Interviewer: What surface does this nanobody cover on its target, a Shewanella protein containing an antitoxin Xre/MbcA/ParS-like toxin-binding domain?

The target is MSTAHTNYQELKNALKCFFSVEEQMYLIPILLSWAGNAEKAMFWFNHQKIPAFGGQTAKLVCENGNQTLFMEYIHSAELGGYA

The starting binder is QVQLQESGGGLVQAGGSLTLSCAVSGLTFSRLSMGWFRQAPGKEREFVAAINPIDDSTYYTDSVKGRFTISRDNAKNTVFLQMNSLKPEDTAVYYCAATYAKHELFLYNPYFYDYWGQGTQVTVSS

Computed backbone of the complex, before any changes:
Amino acid sequence: MSTAHTNYQELKNALKCFFSVEEQMYLIPILLSWAGNAEKAMFWFNHQKIPAFGGQTAKLVCENGNQTLFMEYIHSAELGGYA
Amino acid sequence: QVQLQESGGGLVQAGGSLTLSCAVSGLTFSRLSMGWFRQAPGKEREFVAAINPIDDSTYYTDSVKGRFTISRDNAKNTVFLQMNSLKPEDTAVYYCAATYAKHELFLYNPYFYDYWGQGTQVTVSS
């Protein structure tokens, strides 16, 4: 049975190589709420091209060392600043 | 059992109006984001409009802004698409879709919708 704990842990496992624990505590609940579950949040992170980053996925942005820019993007999107 | 059932499609002359409805059963409608997508022959399914369940914020593809309005009635478990000033390029099968995703970043991509209606044909003649 997929639960809130299972969803959180799945997303944490995917994100922990890119983000500190403090960043994860901010990011994971937001992505789960926005996407509805971990599977969709992970698909978005891994595969959705983001126009604000020139068509890069969130994963690629982070692999290139730009986690700070990604966190700023998420923060702005939380405030309603990006499409 | 989950069911999304579109209605209100048909043939209309350019400049005319139609209202599409989509009745939802088998889900807690007030928790859903609802979307309308359309697919013309030989084209990919494209996003038209969405409405989230939190504050009823609405989102539209650029080509329909100012002409189409999405709305919802939680008492009737129904989402609507009011289509005004219709153009021949609006001709398509229109699909309603539902998702628990809430944020705009997820609502424009059909991948994030779990439940789909059968579609209703809208044909706009010159």
């Amino acid at each position: 049975m997929s639960t809130a704990h299972t969803n959180y842990q799945e997303l944490k496992n995917a994100l922990k190589c890119f983000f500190s624990v403090e960043e994860q505590m901010y990011l994971i609940p937001i992505l789960l709420s926005w996407a509805g579950n971990a599977e969709k949040a992970m698909f978005w992170f891994n595969h959705q091209k983001i126009p604000a980053f020139g068509g890069q996925t969130a994963k690629l942005v982070c692999e290139n060392g730009n986690q700070t820019l990604f966190m700023e993007y998420i923060h702005s999107a939380e405030l309603g600043g990006y499409a | 059992q989950v069911q999304l059932q579109e209605s209100g499609g048909g043939l209309v002359q350019a400049g005319g109006s139609l209202t599409l409805s989509c009745a939802v059963s088998g889900l807690t409608f007030s928790r859903l984001s609802m979307g309308w997508f359309r697919q013309a022959p030989g084209k990919e399914r494209e996003f038209v409009a969405a409405i989230n369940p939190i504050d009823d914020s609405t989102y539209y593809t650029d080509s329909v802004k100012g002409r189409f309005t999405i709305s919802r009635d939680n008492a009737k478990n129904t989402v609507f698409l009011q289509m005004n000033s219709l153009k021949p390029e609006d001709t398509a099968v229109y699909y309603c879709a539902a998702t628990y995703a809430k944020h705009e970043l997820f609502l424009y991509n059909p991948y994030f919708y779990d439940y789909w209606g059968q579609g209703t044909q809208v044909t706009v003649s010159s």

Designer: A largely helical, aromatic patch: the target's W34, F43, W44 and Y73, with charged K40 alongside. The binder reaches it through CDR3. Numbering is sequential along each chain, not an antibody scheme. All structures and binding effects here are computed, not measured, and may be mistaken.

Interviewer: Are the binder mutations L105->K and D114->L tolerated without losing affinity?

Designer: No, predicted affinity drops sharply. L105 rests against the target's W34 and Y73, while D114 forms a salt bridge with K40. The variant has no reliable pose; adding charge among aromatics or removing the bridge could each be responsible.

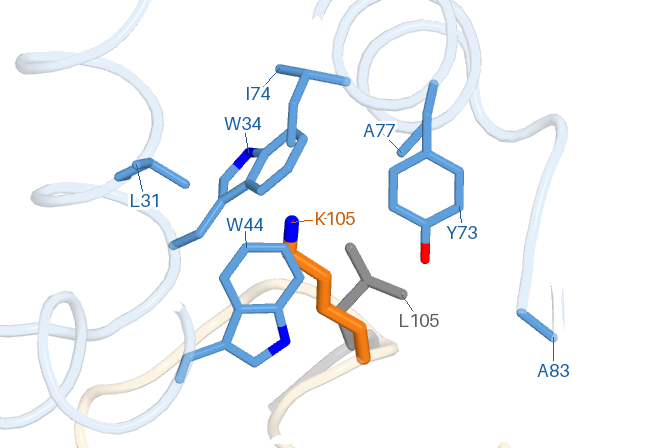
L105->K overlaid on the earlier pose near W34, W44 and Y73, with the old side chain gray, the new orange and target residues blue. The close-ups each come from a single predicted structure, whose polar contacts are dashed; the text follows the consensus of the predictions, so the two can differ.

Interviewer: Suppose F106->N and F112->M were present. Would the binder be poorer?

Designer: Yes, much poorer in prediction. F106 touches the target's W34, A35 and W44, and F112 its K40, F43 and W44. No convincing complex forms, perhaps because neither replacement offers a broad, flat ring.

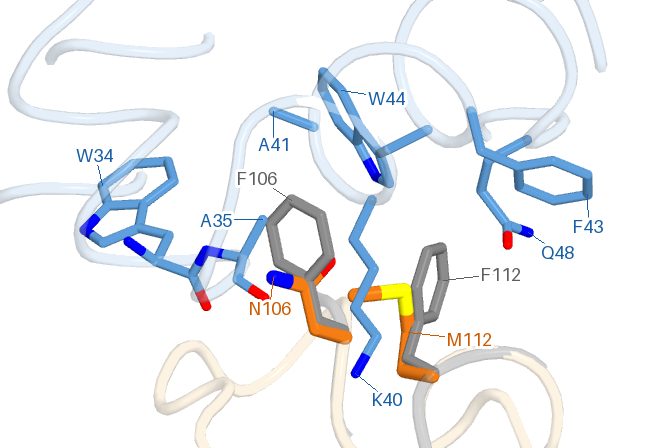
F106->N and F112->M overlaid on the earlier pose near W34, F43 and W44.

Interviewer: Do P53->V and D55->N improve binding?

Designer: Yes, as modelled, and this becomes the incumbent, the best design so far. Neither CDR2 position contacts the target steadily, before or after. The binder's Y111 gains a hydrogen bond to E39, while H103 loses its backbone bond with W34. These contacts don't clearly explain the gain.

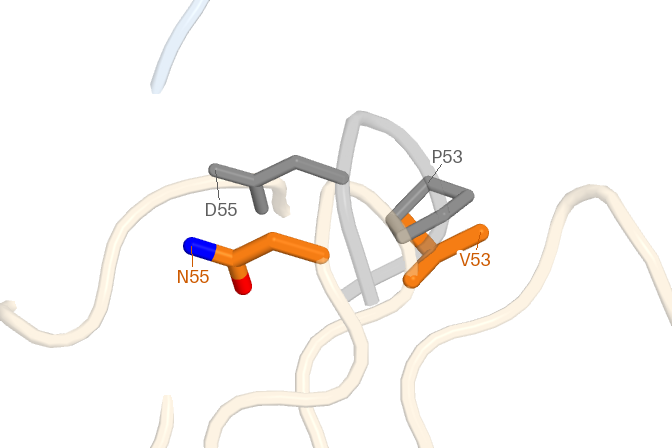
P53->V and D55->N, with no target residue close enough to draw.

Interviewer: Is complex formation favoured or disfavoured by L105->W and F106->Y?

Designer: Strongly disfavoured, by prediction. Both original residues lean on the target's W34, and the variant's placement is uncertain. A bulkier ring or an added hydroxyl may not fit there.

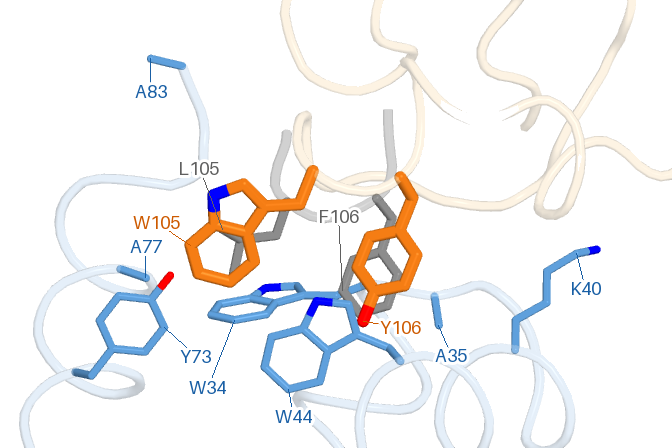
L105->W and F106->Y near W34, W44 and Y73.

Interviewer: Are N52->S and E104->P tolerated?

Designer: Yes, predicted affinity even improves, and both are kept. Position 52 stays without steady contact. E104 only grazes the target's A83, whereas P104 sits against Y82, which L105 now reaches too; the Y111 bond to E39 goes. Proline may stiffen CDR3 while offering Y82 a nonpolar face, though its contribution isn't isolated.

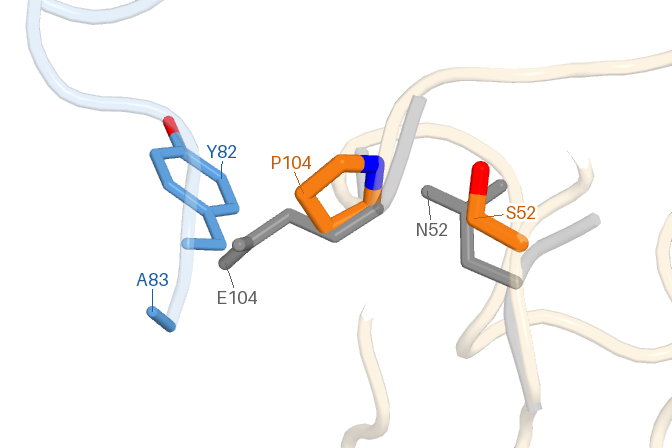
E104->P and N52->S, with the target's Y82 and A83.

Interviewer: With K102->M and F106->L, would the binder be poorer?

Designer: Yes, far poorer in the model. M102 keeps the backbone bond with the target's W34 and adds contact with S33. L106 retains phenylalanine's partners, though H103 loses side-chain contact with A77. Such modest changes don't account for the drop.

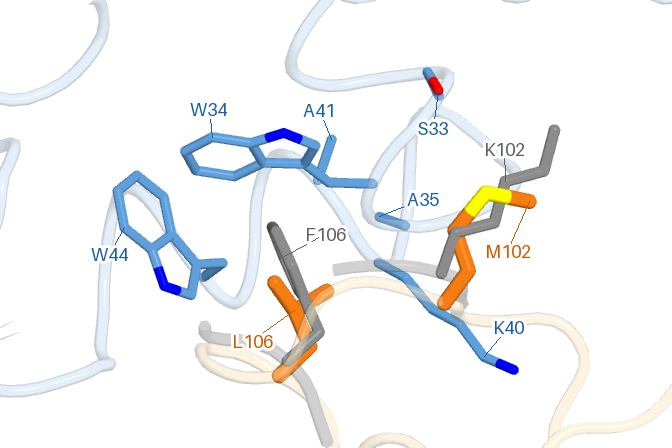
F106->L and K102->M near S33, W34, A35 and W44.

Interviewer: Do A101->S and Y111->I improve binding?

Designer: Yes, predicted binding improves, giving a new incumbent. S101 keeps alanine's contact with the target's A35 and adds a hydrogen bond to its backbone. I111 touches F43 as tyrosine does, and the binder's T99 gains a bond to K40. Serine's small hydroxyl plausibly helps, but the mutations share the credit.

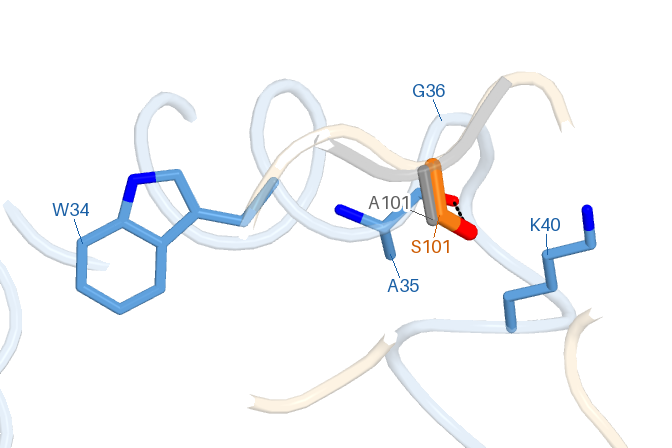
A101->S near W34, A35, G36 and K40.

Interviewer: Do Y59->V and S101->N favour or disfavour the complex?

Designer: They're predicted to disfavour it heavily. Y59, in CDR2, only brushes the target's Y82, while S101 bonds to A35. No dependable pose emerges; asparagine may be too large for serine's place.

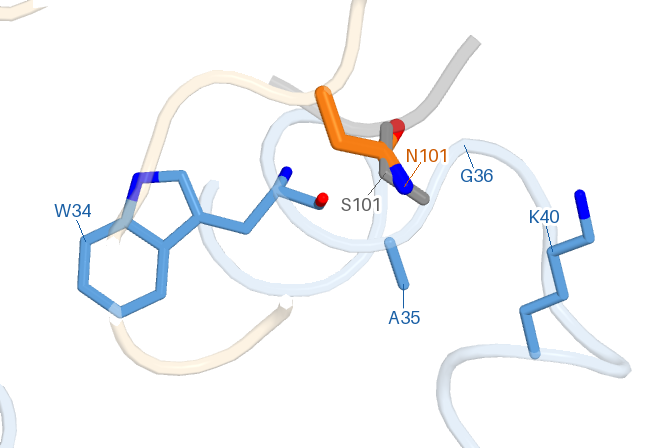
S101->N near W34, A35 and G36.

Interviewer: Does affinity survive Y100->R and H103->P?

Designer: No, the computed loss is large. R100 trades tyrosine's glancing contacts for a bond to the target's S33 backbone. P103 still touches W34 and A77 but cannot donate histidine's bond to the A77 backbone. The binder shifts, gaining bonds to W34 and W44 while T99 and S101 lose theirs, apparently a bad exchange.

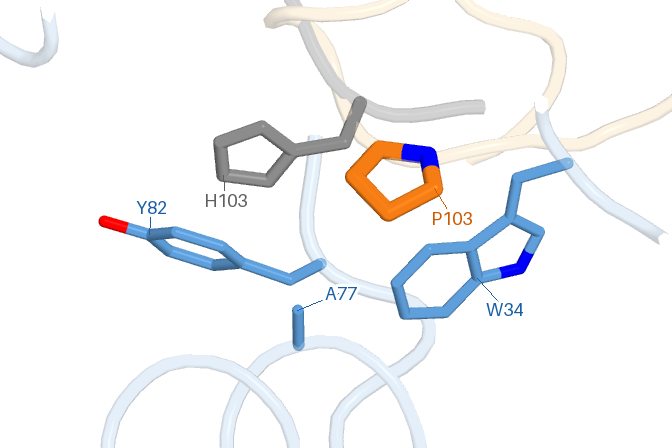
H103->P near W34, A77 and Y82, with the old binder overlaid on the new pose.

Interviewer: Suppose P104->I and F112->Q were present. A poorer binder?

Designer: Yes, poorer as predicted. I104 scarcely reaches the target's Y82, and the binder's Y108 loses its hydrogen bond and contact there. Q112 adds a bond to the K40 backbone but gives up F43 and W44, and L105 gains a backbone bond to W44. The new bonds seemingly cannot replace the lost packing.

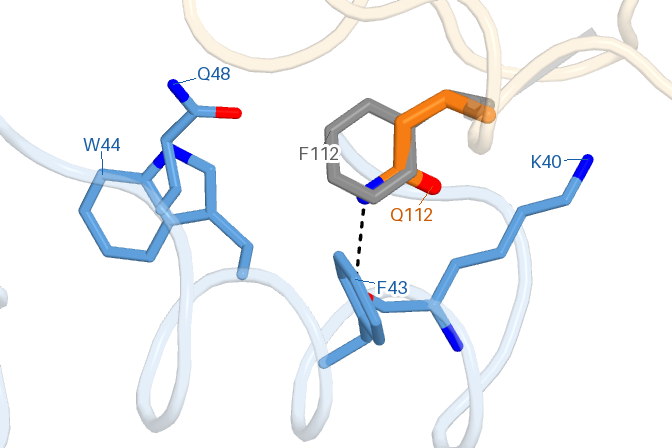
F112->Q near K40, F43 and W44.

Interviewer: Do S101->G and L105->A improve binding?

Designer: No, modelled binding is much worse. G101 loses the bond to the target's A35. A105 keeps Y73 and picks up W44 but leaves W34 and Y82. The binder shifts, and T99, H103 and P104 lose interactions too, suggesting the original side chains help seat the loop.

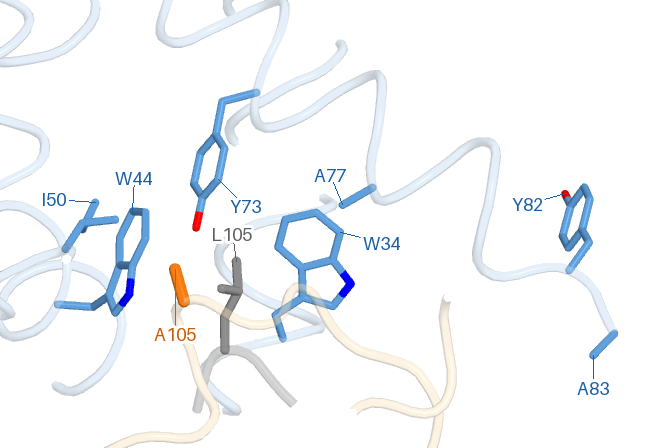
L105->A near W34, W44, Y73 and Y82.

Interviewer: Is the complex favoured or disfavoured by H103->F and I111->W?

Designer: Greatly disfavoured, in prediction, with no trustworthy pose. Phenylalanine cannot supply histidine's bond to the target's A77, and tryptophan may crowd F43.

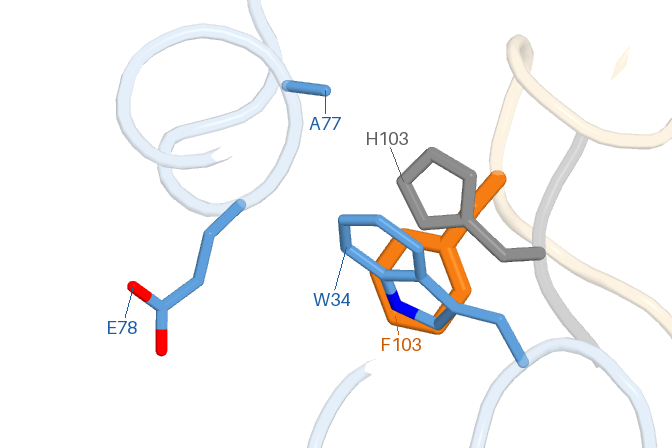
H103->F near W34, A77 and E78.

Interviewer: Are Y100->F and H103->L tolerated?

Designer: No, expected affinity falls steeply, and the binder's placement is unresolved. Y100 only skims the target's A35, G36 and K40, so I suspect position 103, where leucine also lacks a donor for A77.

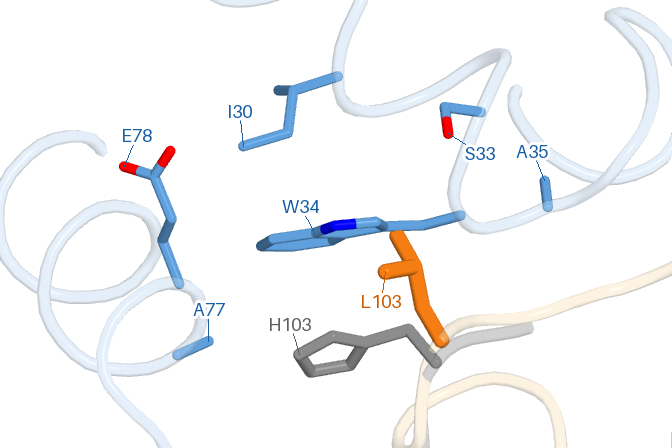
H103->L overlaid on the earlier pose near W34 and A77.

Interviewer: Would F106->L and I111->G make a poorer binder?

Designer: Yes, a much poorer one is predicted, without a credible pose. Glycine removes the side chain touching the target's F43, and leucine may cover W34 and W44 less well than a ring.

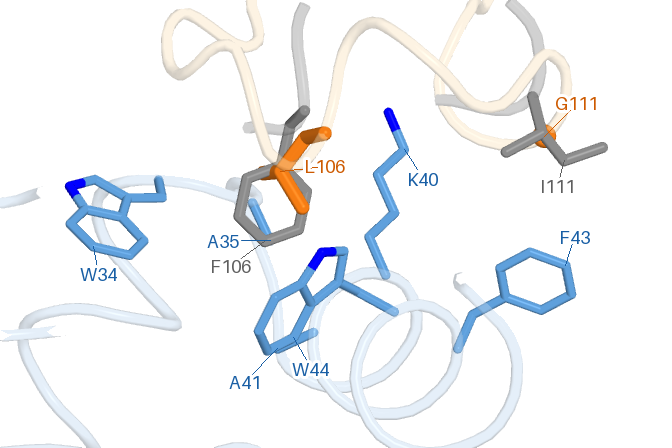
F106->L and I111->G near W34, F43 and W44.

Interviewer: Do L105->F and F112->I improve binding?

Designer: No, computed binding is far worse. F105 adds the target's W44 and A77 but leaves Y82, while I112 keeps K40 and loses F43 and W44. The binder's H103 and Y108 also lose interactions. A ring at 105 evidently doesn't rescue this combination.

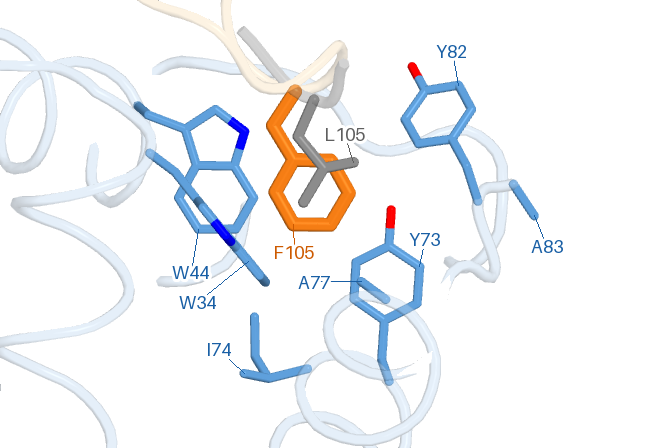
L105->F near W34, W44, Y73, A77 and Y82.

Interviewer: Do S101->D and I111->L favour or disfavour the complex?

Designer: The prediction strongly disfavours it and settles on no pose. Aspartate brings charge beside the target's A35 backbone and cannot donate serine's bond. Leucine's different branching might also fit F43 less well.

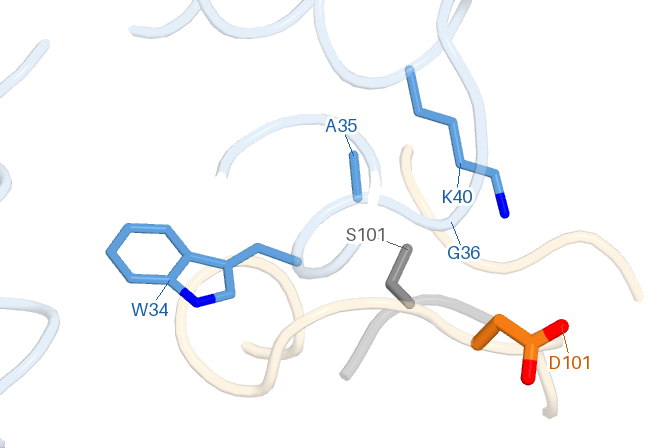
S101->D overlaid on the earlier pose near W34, A35 and G36.

Interviewer: Which design comes out best?

Designer: The incumbent carrying N52->S, P53->V, D55->N, A101->S, E104->P and Y111->I. It is predicted to bind far better than the start, with a confidently modelled interface.

Its sequence is QVQLQESGGGLVQAGGSLTLSCAVSGLTFSRLSMGWFRQAPGKEREFVAAISVINDSTYYTDSVKGRFTISRDNAKNTVFLQMNSLKPEDTAVYYCAATYSKHPLFLYNPIFYDYWGQGTQVTVSS

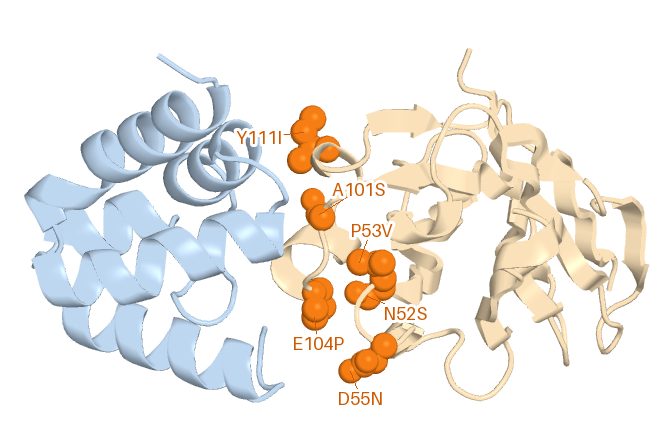
The final complex, with the target pale blue, the binder pale orange and side chains differing from the start as orange spheres.

Interviewer: So what does this target want from a binder?

Designer: The predictions favour a CDR3 that covers its aromatics closely: phenylalanine at 106 against W34 and W44, phenylalanine at 112 against F43 and W44, and mid-sized, nonpolar leucine at 105 against W34, Y73 and Y82. P104 and Y108 also cover Y82, and I111 meets F43.

Around these, they favour well-placed polar groups: a small hydroxyl at 101 for the A35 backbone, histidine at 103 for the A77 backbone, and T99 and D114 for K40. The backbone of K102 bonds to W34, and N109 bonds to Q48.

They argue against removing either phenylalanine ring, resizing or charging 105, replacing histidine at 103 with a nonpolar residue, or putting anything larger than serine at 101. Because the mutations come in pairs, each single-position preference remains an inference.